# Designing a minibinder against a short chain dehydrogenase

The target is a short chain dehydrogenase from Gammaproteobacteria.

Target sequence: MPANGRIIVIGSVNGDRVPFPGGSAYAMTKSALLGMVRGLARDFGSRGITVNLVQPGPTNTDMNPADGPMSGLMHGVMAIGRHATADEVAGLVSYLASPDAAIVTGAVHTIDGGFAA

Starting binder: DEEEEEVIIILPKPRPKGKKKDRDKVIKDAKKLGKSIAKKIADRESDDGTPVELVELRDYDEKKGIVVFKITITYKVNGKRRRIIIIVIVLFDD

Co-folded model of the target and the binder:
């Protein structure tokens, strides 16, 4: 990987909050990404490579459409009670990829409408 | 040469059980996200570049559960060409 690159891991807010039963294994896998991102940030920092974790909440995708069966429950725990768009998530990722984010590394970036608040 | 940079986007996903349709949706969603990211970078930073989208499925191994595709963006800053390679990696876990 060339110098000054970017590594961006897309996790889930379920690494931080599990408001419904049955999510423990998923939450464990998403929680583990934080440790990985911190370690990689240390490993790559001297090369000017940043490593960050983005944690979306409910996001409107073909796999998880905004009008799906759990949407009412999801929206009920959010401060902004709607699914994010993929474009909204892409906006945060594009910032992290930009030169302006050169000092942003090893961090968690939550974009979840307040799901984990 | 100059400014060839890589952006690696890693999407760890649960392996969809028994449904090829669900795996295809996850891959399609990842491609949409990668293209949206590429467009936003190009719109924000380009002064006359045309994004070149190259979707390339390099390595899918059912035992490994890895799907990789690449989007290349070429644009200009201060009259000089820059190239960003966006590598999107979908990792299906067990």
């Amino acid at each position: 990987m060339p110098a000054n690159g970017r590594i961006i891991v897309i996790g889930s807010v379920n690494g931080d909050r599990v408001p419904f039963p049955g999510g423990s294994a998923y939450a464990m896998t998403k929680s583990a990404l934080l440790g990985m991102v911190r370690g990689l940030a240390r490993d790559f920092g001297s090369r000017g490579i940043t490593v960050n974790l983005v944690q979306p909440g409910p996001t409107n995708t073909d796999m998880n459409p905004a009008d799906g069966p759990m949407s009412g429950l999801m929206h009920g725990v959010m401060a902004i009670g709607r699914h994010a768009t993929a474009d909204e998530v892409a906006g945060l990722v594009s910032y992290l990829a930009s030169p302006d984010a050169a000092i942003v590394t090893g961090a968690v970036h939550t974009i979840d409408g307040g799901f984990a608040a | 040469d100059e400014e060839e940079e890589e952006v690696i986007i890693i999407l760890p996903k649960p392996r969809p059980k028994g449904k090829k349709k669900d795996r295809d949706k996850v891959i399609k969603d990842a491609k949409k996200l990668g293209k949206s990211i590429a467009k936003k970078i190009a719109d924000r930073e380009s002064d006359d570049g045309t994004p070149v989208e190259l979707v390339e499925l390099r390595d899918y191994d059912e035992k490994k559960g890895i799907v990789v595709f690449k989007i290349t963006i070429t644009y200009k800053v201060n009259g000089k060409r820059r190239r960003i390679i966006i590598i999107v990696i979908v990792l299906f876990d067990d």

All structures and binding outcomes here come from computational prediction, not measurement.

## Trial 1

Which is predicted to bind more strongly, the L11→K + P12→D variant or the starting design, our first incumbent?

Result: The incumbent, by a wide margin. In the binder's first strand, L11 rests against target I10, while P12 fits against target V9 and L33 and hydrogen bonds through its backbone to target K30. The new K11 and D12 only graze target I10 and K30, respectively. Charged side chains probably suit this largely nonpolar patch poorly.

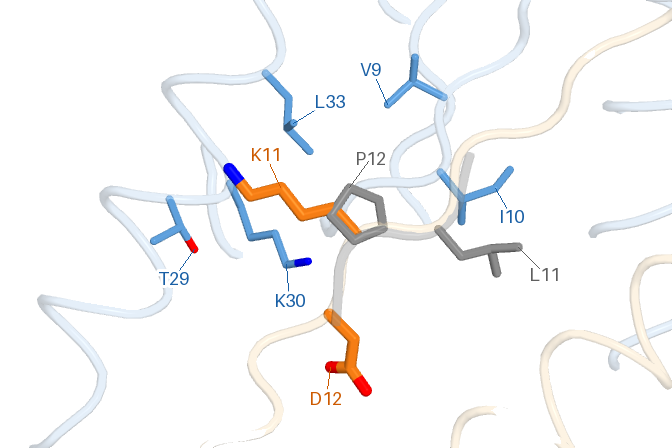
P12→D and L11→K near target V9, I10, K30 and L33, with old side chains gray, new ones orange and target residues blue. Only one of the repeated predictions is pictured each time, with dashes for its possible hydrogen bonds; the discussion ignores those that don't recur across predictions.

## Trial 2

If we make E5→L + K32→Y + S36→Y, do we lose affinity?

Result: Yes, predicted affinity falls. In the binder's first helix, S36 hydrogen bonds to target D87, whereas Y36 leans on target A86 instead. L5 only brushes the target, and position 32 makes no steady contact with either side chain. Losing the serine's bond may be the cost, even though binder K40 gains a salt bridge to target D87.

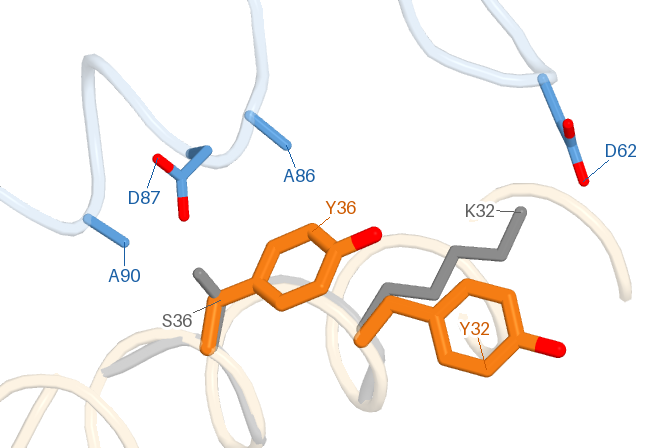
S36→Y and K32→Y with target D62, A86, D87 and A90.

## Trial 3

Is the V7→Y + D22→E + K25→R variant predicted to bind more strongly?

Result: No, it appears to bind more weakly. Y7 keeps the valine's contacts with target R6 and A97 and adds a hydrogen bond to the A97 backbone, but neighboring binder E6 loses its backbone bond to target R6. In the helix, E22 still touches target M63, while R25 gives up the lysine's contact with target D62. The bulky tyrosine may disturb the pairing of binder and target strands.

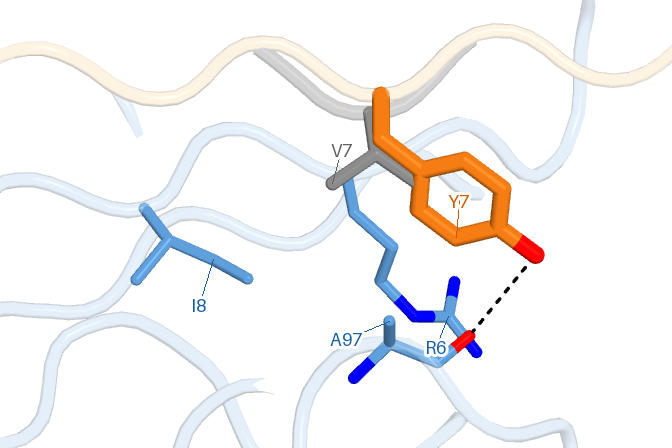
V7→Y with target R6, I8 and A97.

## Trial 4

What would you expect from E4→L + K25→H + R44→H?

Result: Expect much weaker binding. Binder R44, in the first helix, hydrogen bonds to target S94, and the shorter H44 makes no steady contact. L4 loses a faint touch on target P2, while H25 retains target D62 and M63. The lost hydrogen bond is the clearest change, but it may not explain so large a drop.

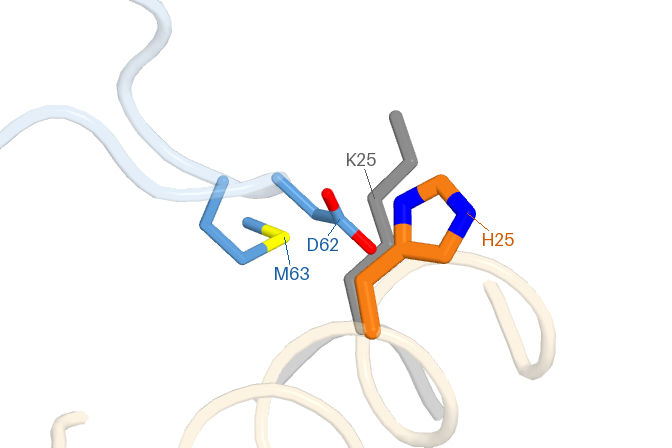
K25→H with target D62 and M63.

## Trial 5

Would I10→W + D22→V + K25→I likely compromise the binder's hold?

Result: Yes, the predicted hold weakens. Binder W10 preserves the backbone bonds to target I8 and I10 and the contact with V9, and also reaches target M36. V22 and I25 keep their predecessors' contacts on the target's D62–M63 loop. The contacts do not explain the decline; touching more of the target is no guarantee of improvement.

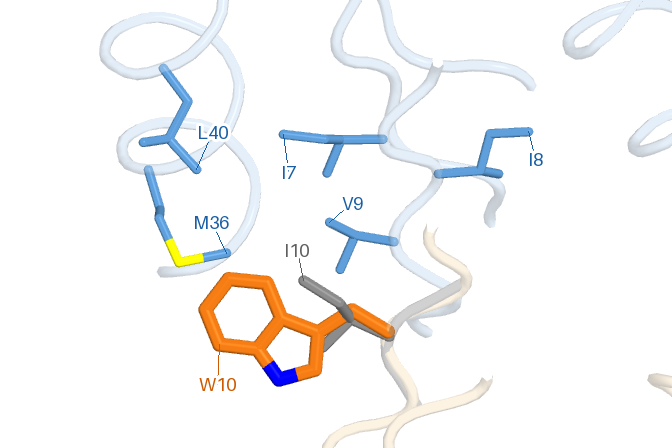
I10→W with target I7, I8, V9, M36 and L40.

## Trial 6

How does E4→D + K25→M + I41→P rank against the incumbent?

Result: The incumbent is predicted to bind far more strongly. Binder I41 sits against target S94; P41 loses that contact, and binder R44 loses its hydrogen bond to the same serine. D4 and M25 behave like the residues they replace. Proline lacks the backbone NH that a helix needs, so distortion of the helix is the likely cause.

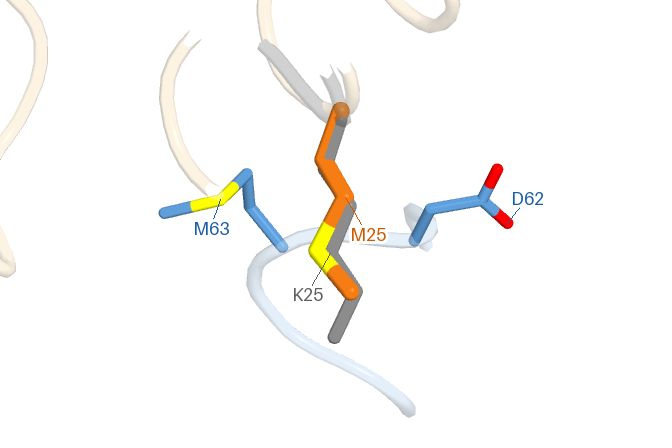
K25→M with target D62 and M63.

## Trial 7

Does P14→F + D29→P cost affinity?

Result: Yes, predicted affinity falls sharply. Binder D29 lies against target T61 and D62 and hydrogen bonds to the backbone of D62 and M63. P29 does none of this, and binder D22 and K25 also let go of that loop. In the strand, F14 touches target T29, where the proline met Y26. The proline at 29 probably both removes an anchor and bends the helix.

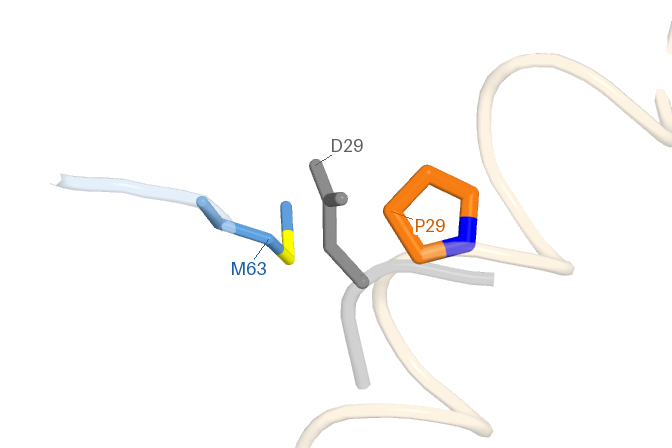
D29→P with target M63, the old binder laid onto the new pose.

## Trial 8

Is stronger binding predicted for E6→Q + V7→Q + I10→L?

Result: No, binding appears weaker. Binder Q7 takes over the backbone bond to target R6 from position 6, while Q6 moves from target M1 and P2 to N4 and A97. Binder I8 and L10 lose the backbone bonds that paired them with the target strand. The binder strand seems to slip out of register, perhaps because polar glutamine fits the valine's site poorly.

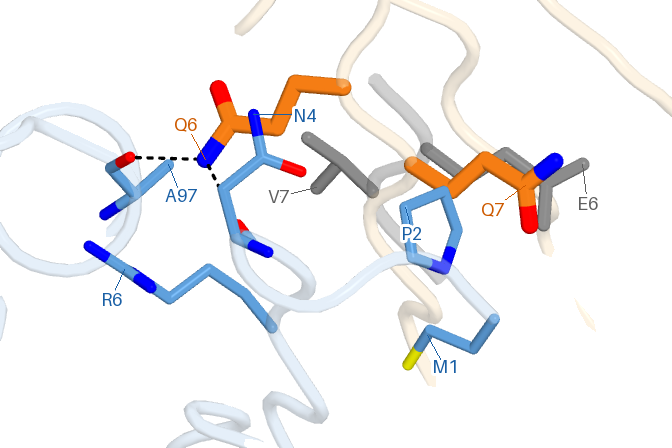
E6→Q and V7→Q with target M1, P2, N4, R6 and A97, the old binder laid onto the new pose.

## Trial 9

What should we expect if the binder carries I10→D + L33→F + D93→L?

Result: Expect far weaker binding, in a different pose. Binder I10 pairs with target I8 and I10 and touches V9, but D10 has no steady contact. In the new pose, F33 adds target I10 and V89 to the leucine's A90, and previously unengaged position 93 meets target Y26. Aspartate is charged and a poor strand former, so it plausibly undoes the pairing.

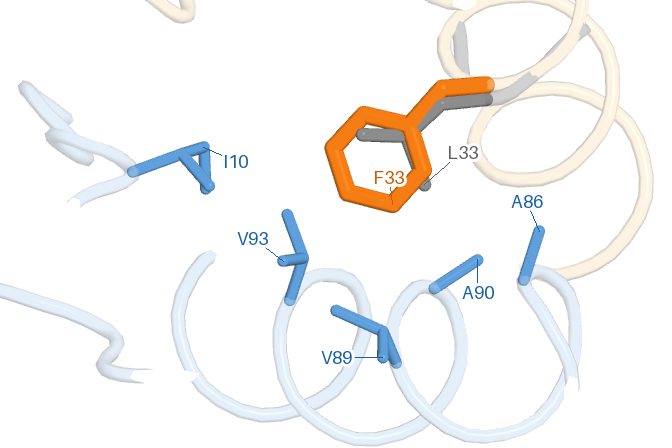
L33→F with target I10, A86, V89, A90 and V93.

## Trial 10

Is V7→T + L11→M + S36→D likely to loosen the binder's hold?

Result: Yes, a looser hold is predicted. Binder T7 keeps target R6 but loses A97, and M11 still meets target I10. D36 forfeits the serine's hydrogen bond to target D87, and binder D22 loses target M63. A more polar residue at 7 and an acid near D87 could both contribute, despite a new salt bridge from binder K40 to D87.

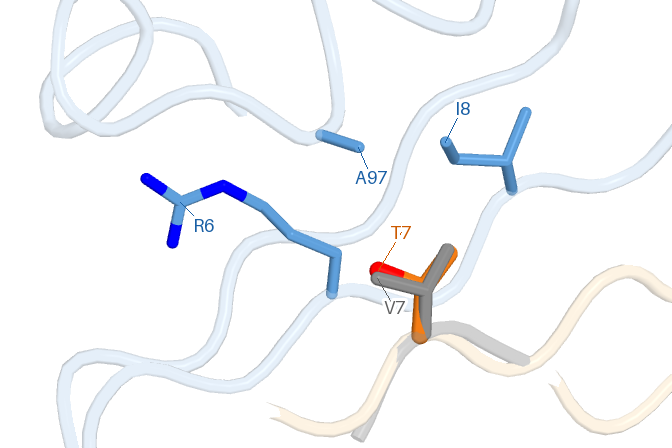
V7→T with target R6, I8 and A97.

## Trial 11

Which should bind more strongly, V7→L + V26→I + D29→E or the incumbent?

Result: Neither; the predictions look equivalent. Binder L7 keeps target R6 and A97 and adds I8, while I26 retains only a faint contact with target M63. E29 stays against target T61 and near the like-charged D62, but loses the aspartate's hydrogen bonds to the loop backbone. Either a gain on the strand offsets these losses, or those bonds matter less than they seem to.

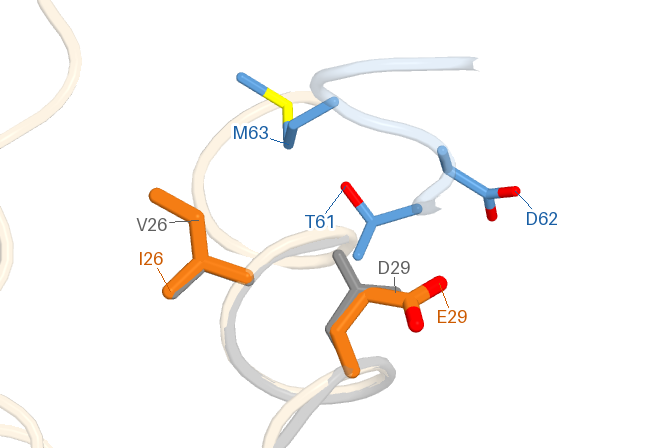
D29→E and V26→I with target T61, D62 and M63.

## Trial 12

If we make E5→Q + D22→E, is affinity lost?

Result: No, predicted affinity rises, and this variant becomes the incumbent. Binder E5 has no steady contact, but Q5 lies against target N4 and hydrogen bonds to the backbone of N4 and A97. Unlike a carboxylate, its amide can donate to backbone carbonyls. E22 touches target M63 just as the aspartate does, so Q5 is the likelier source of the gain, though it is not tested alone.

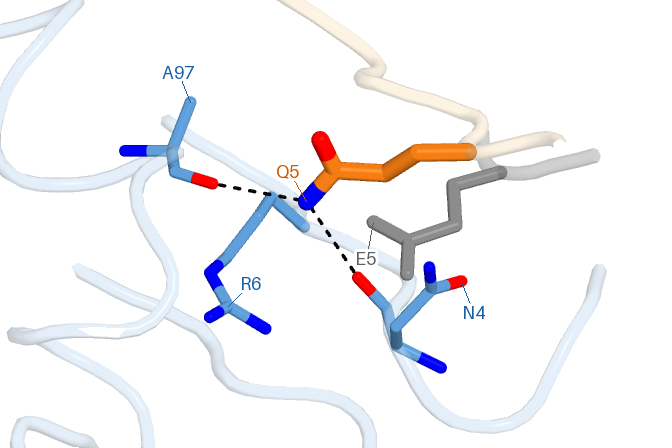
E5→Q with target N4, R6 and A97.

## Trial 13

Is the V7→D + D29→A + R44→V variant predicted to improve on the incumbent?

Result: No, it appears far weaker, and the prediction cannot place it reliably on the target. In the incumbent, V7 nestles against target R6 and A97, D29 bonds to the target's D62–M63 backbone, and R44 now only skims target S94, Y95 and S98. Charging the valine's site while shortening residue 29 may weaken strand and helix together, but there are no dependable new contacts to confirm this.

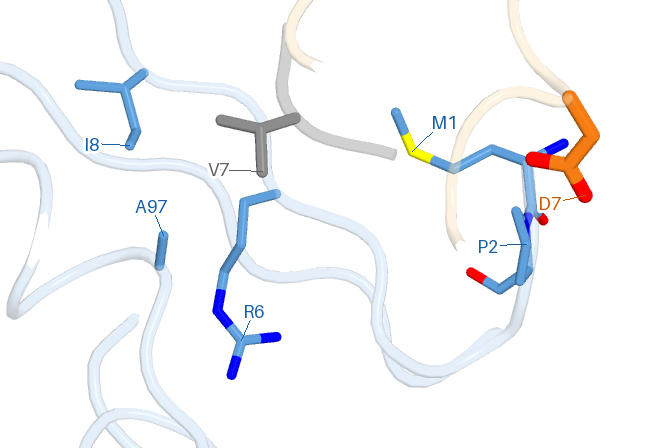
V7→D with target M1, P2, R6, I8 and A97, the variant laid onto the earlier design's pose.

## Trial 14

What would you expect of E6→N + I37→V + K76→R?

Result: Expect stronger binding; this variant becomes the incumbent, retaining Q5 and E22. Binder N6 keeps target M1, P2 and the backbone bond to R6, and position 76 stays out of contact. V37 adds target S94 to A90 and V93. Binder I9 trades target I8 for V93, binder L33 reaches target I10, and binder K40 forms a salt bridge with target D87. The smaller valine may let the helix settle closer, although no substitution is isolated.

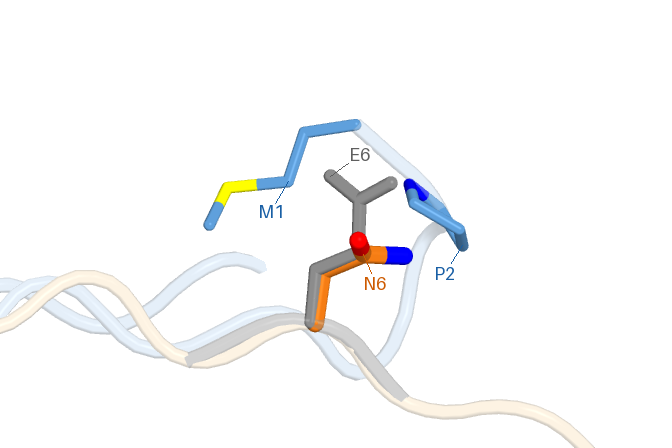
E6→N with target M1 and P2.

## Trial 15

Would D1→H + V55→K + V68→T compromise the hold on the target?

Result: Yes, the hold is predicted to weaken. None of these binder positions touches the target steadily before or after, so the contacts offer no explanation. V55 and V68 lie in the binder's second and third strands, where more polar residues might unsettle its fold.

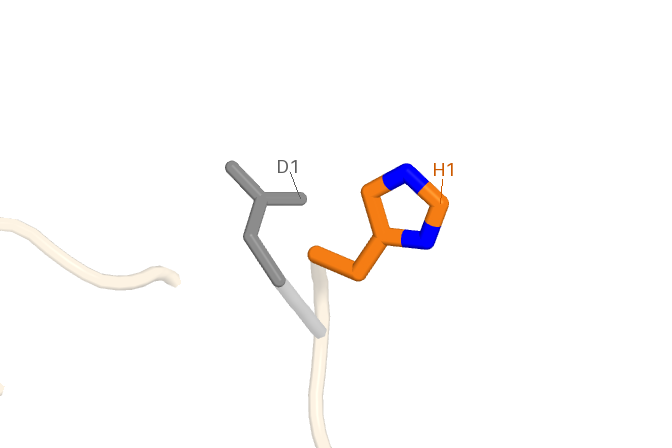
D1→H, with no target residue close enough to be drawn.

## Trial 16

Does L11→V + K25→M or the incumbent bind more strongly?

Result: Neither; predicted binding is about the same, and the incumbent stays. Binder V11 still meets target I10, and M25 still lies along target D62 and M63. Position 11 seems to accept a smaller nonpolar residue, and the lysine's charge at 25 appears dispensable.

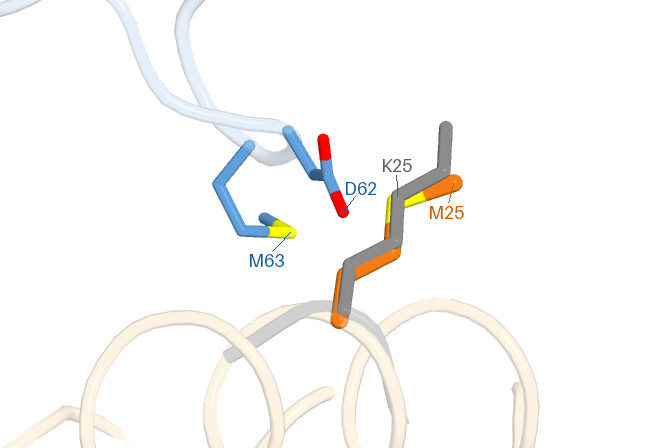
K25→M beside target D62 and M63.

## Trial 17

Do we lose affinity with K25→M + L33→F + L91→I?

Result: Yes, predicted affinity drops. Binder M25 keeps the lysine's contacts, and position 91 remains off the interface. F33 adds target V89 and V93 to I10 and A90, but binder V37 loses target S94 and binder K40 loses its salt bridge to target D87. Since K25→M is tolerated in trial 16, suspicion falls on the larger ring, which may push the helix out of place.

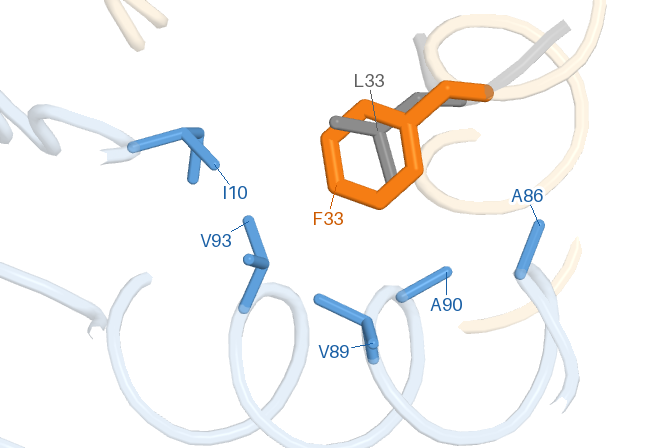
L33→F beside target I10, A86, V89, A90 and V93.

## The final design and what the target favors

The best design is the incumbent from trial 14, carrying E5→Q + E6→N + D22→E + I37→V + K76→R. It is predicted to bind more strongly than the start, with a confidently modelled interface.

Final binder: DEEEQNVIIILPKPRPKGKKKERDKVIKDAKKLGKSVAKKIADRESDDGTPVELVELRDYDEKKGIVVFKITITYRVNGKRRRIIIIVIVLFDD

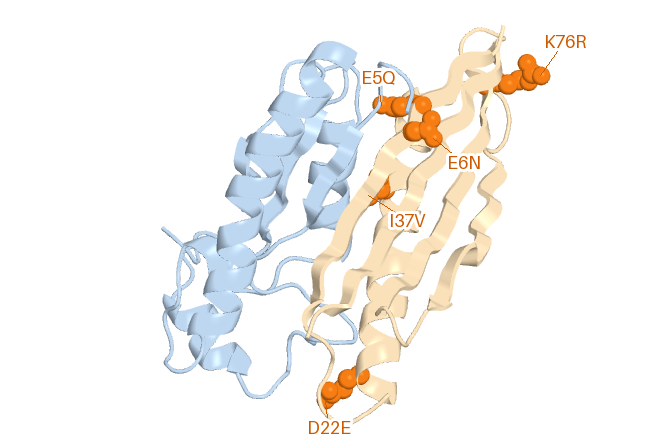
The final complex, with the target pale blue, the binder pale orange and side chains that differ from the start shown as orange spheres.

The predictions favor a binder strand that pairs, through the backbones of positions 6, 8 and 10, with target R6, I8 and I10. They favor nonpolar side chains from 7 to 12, with valine or leucine at 7 and 11, isoleucine at 10 and proline at 12. At 5, they favor glutamine, whose amide reaches the backbone of target N4 and A97.

The binder's first helix supplies the other face. Here the predictions favor an acidic residue at 29 beside the target's T61–M63 loop, and modest aliphatic residues at 33, 37 and 41 against target A90, V93 and S94. Serine at 36 and lysine at 40 serve target D87, while position 25 accepts lysine or methionine.

Because substitutions always come in groups, the warnings are inferences. The predictions disfavor charges in the strand's nonpolar stretch, prolines within the helix, large aromatics at 7, 10, 33 or 36, and polar replacements for the valines in the binder's supporting strands.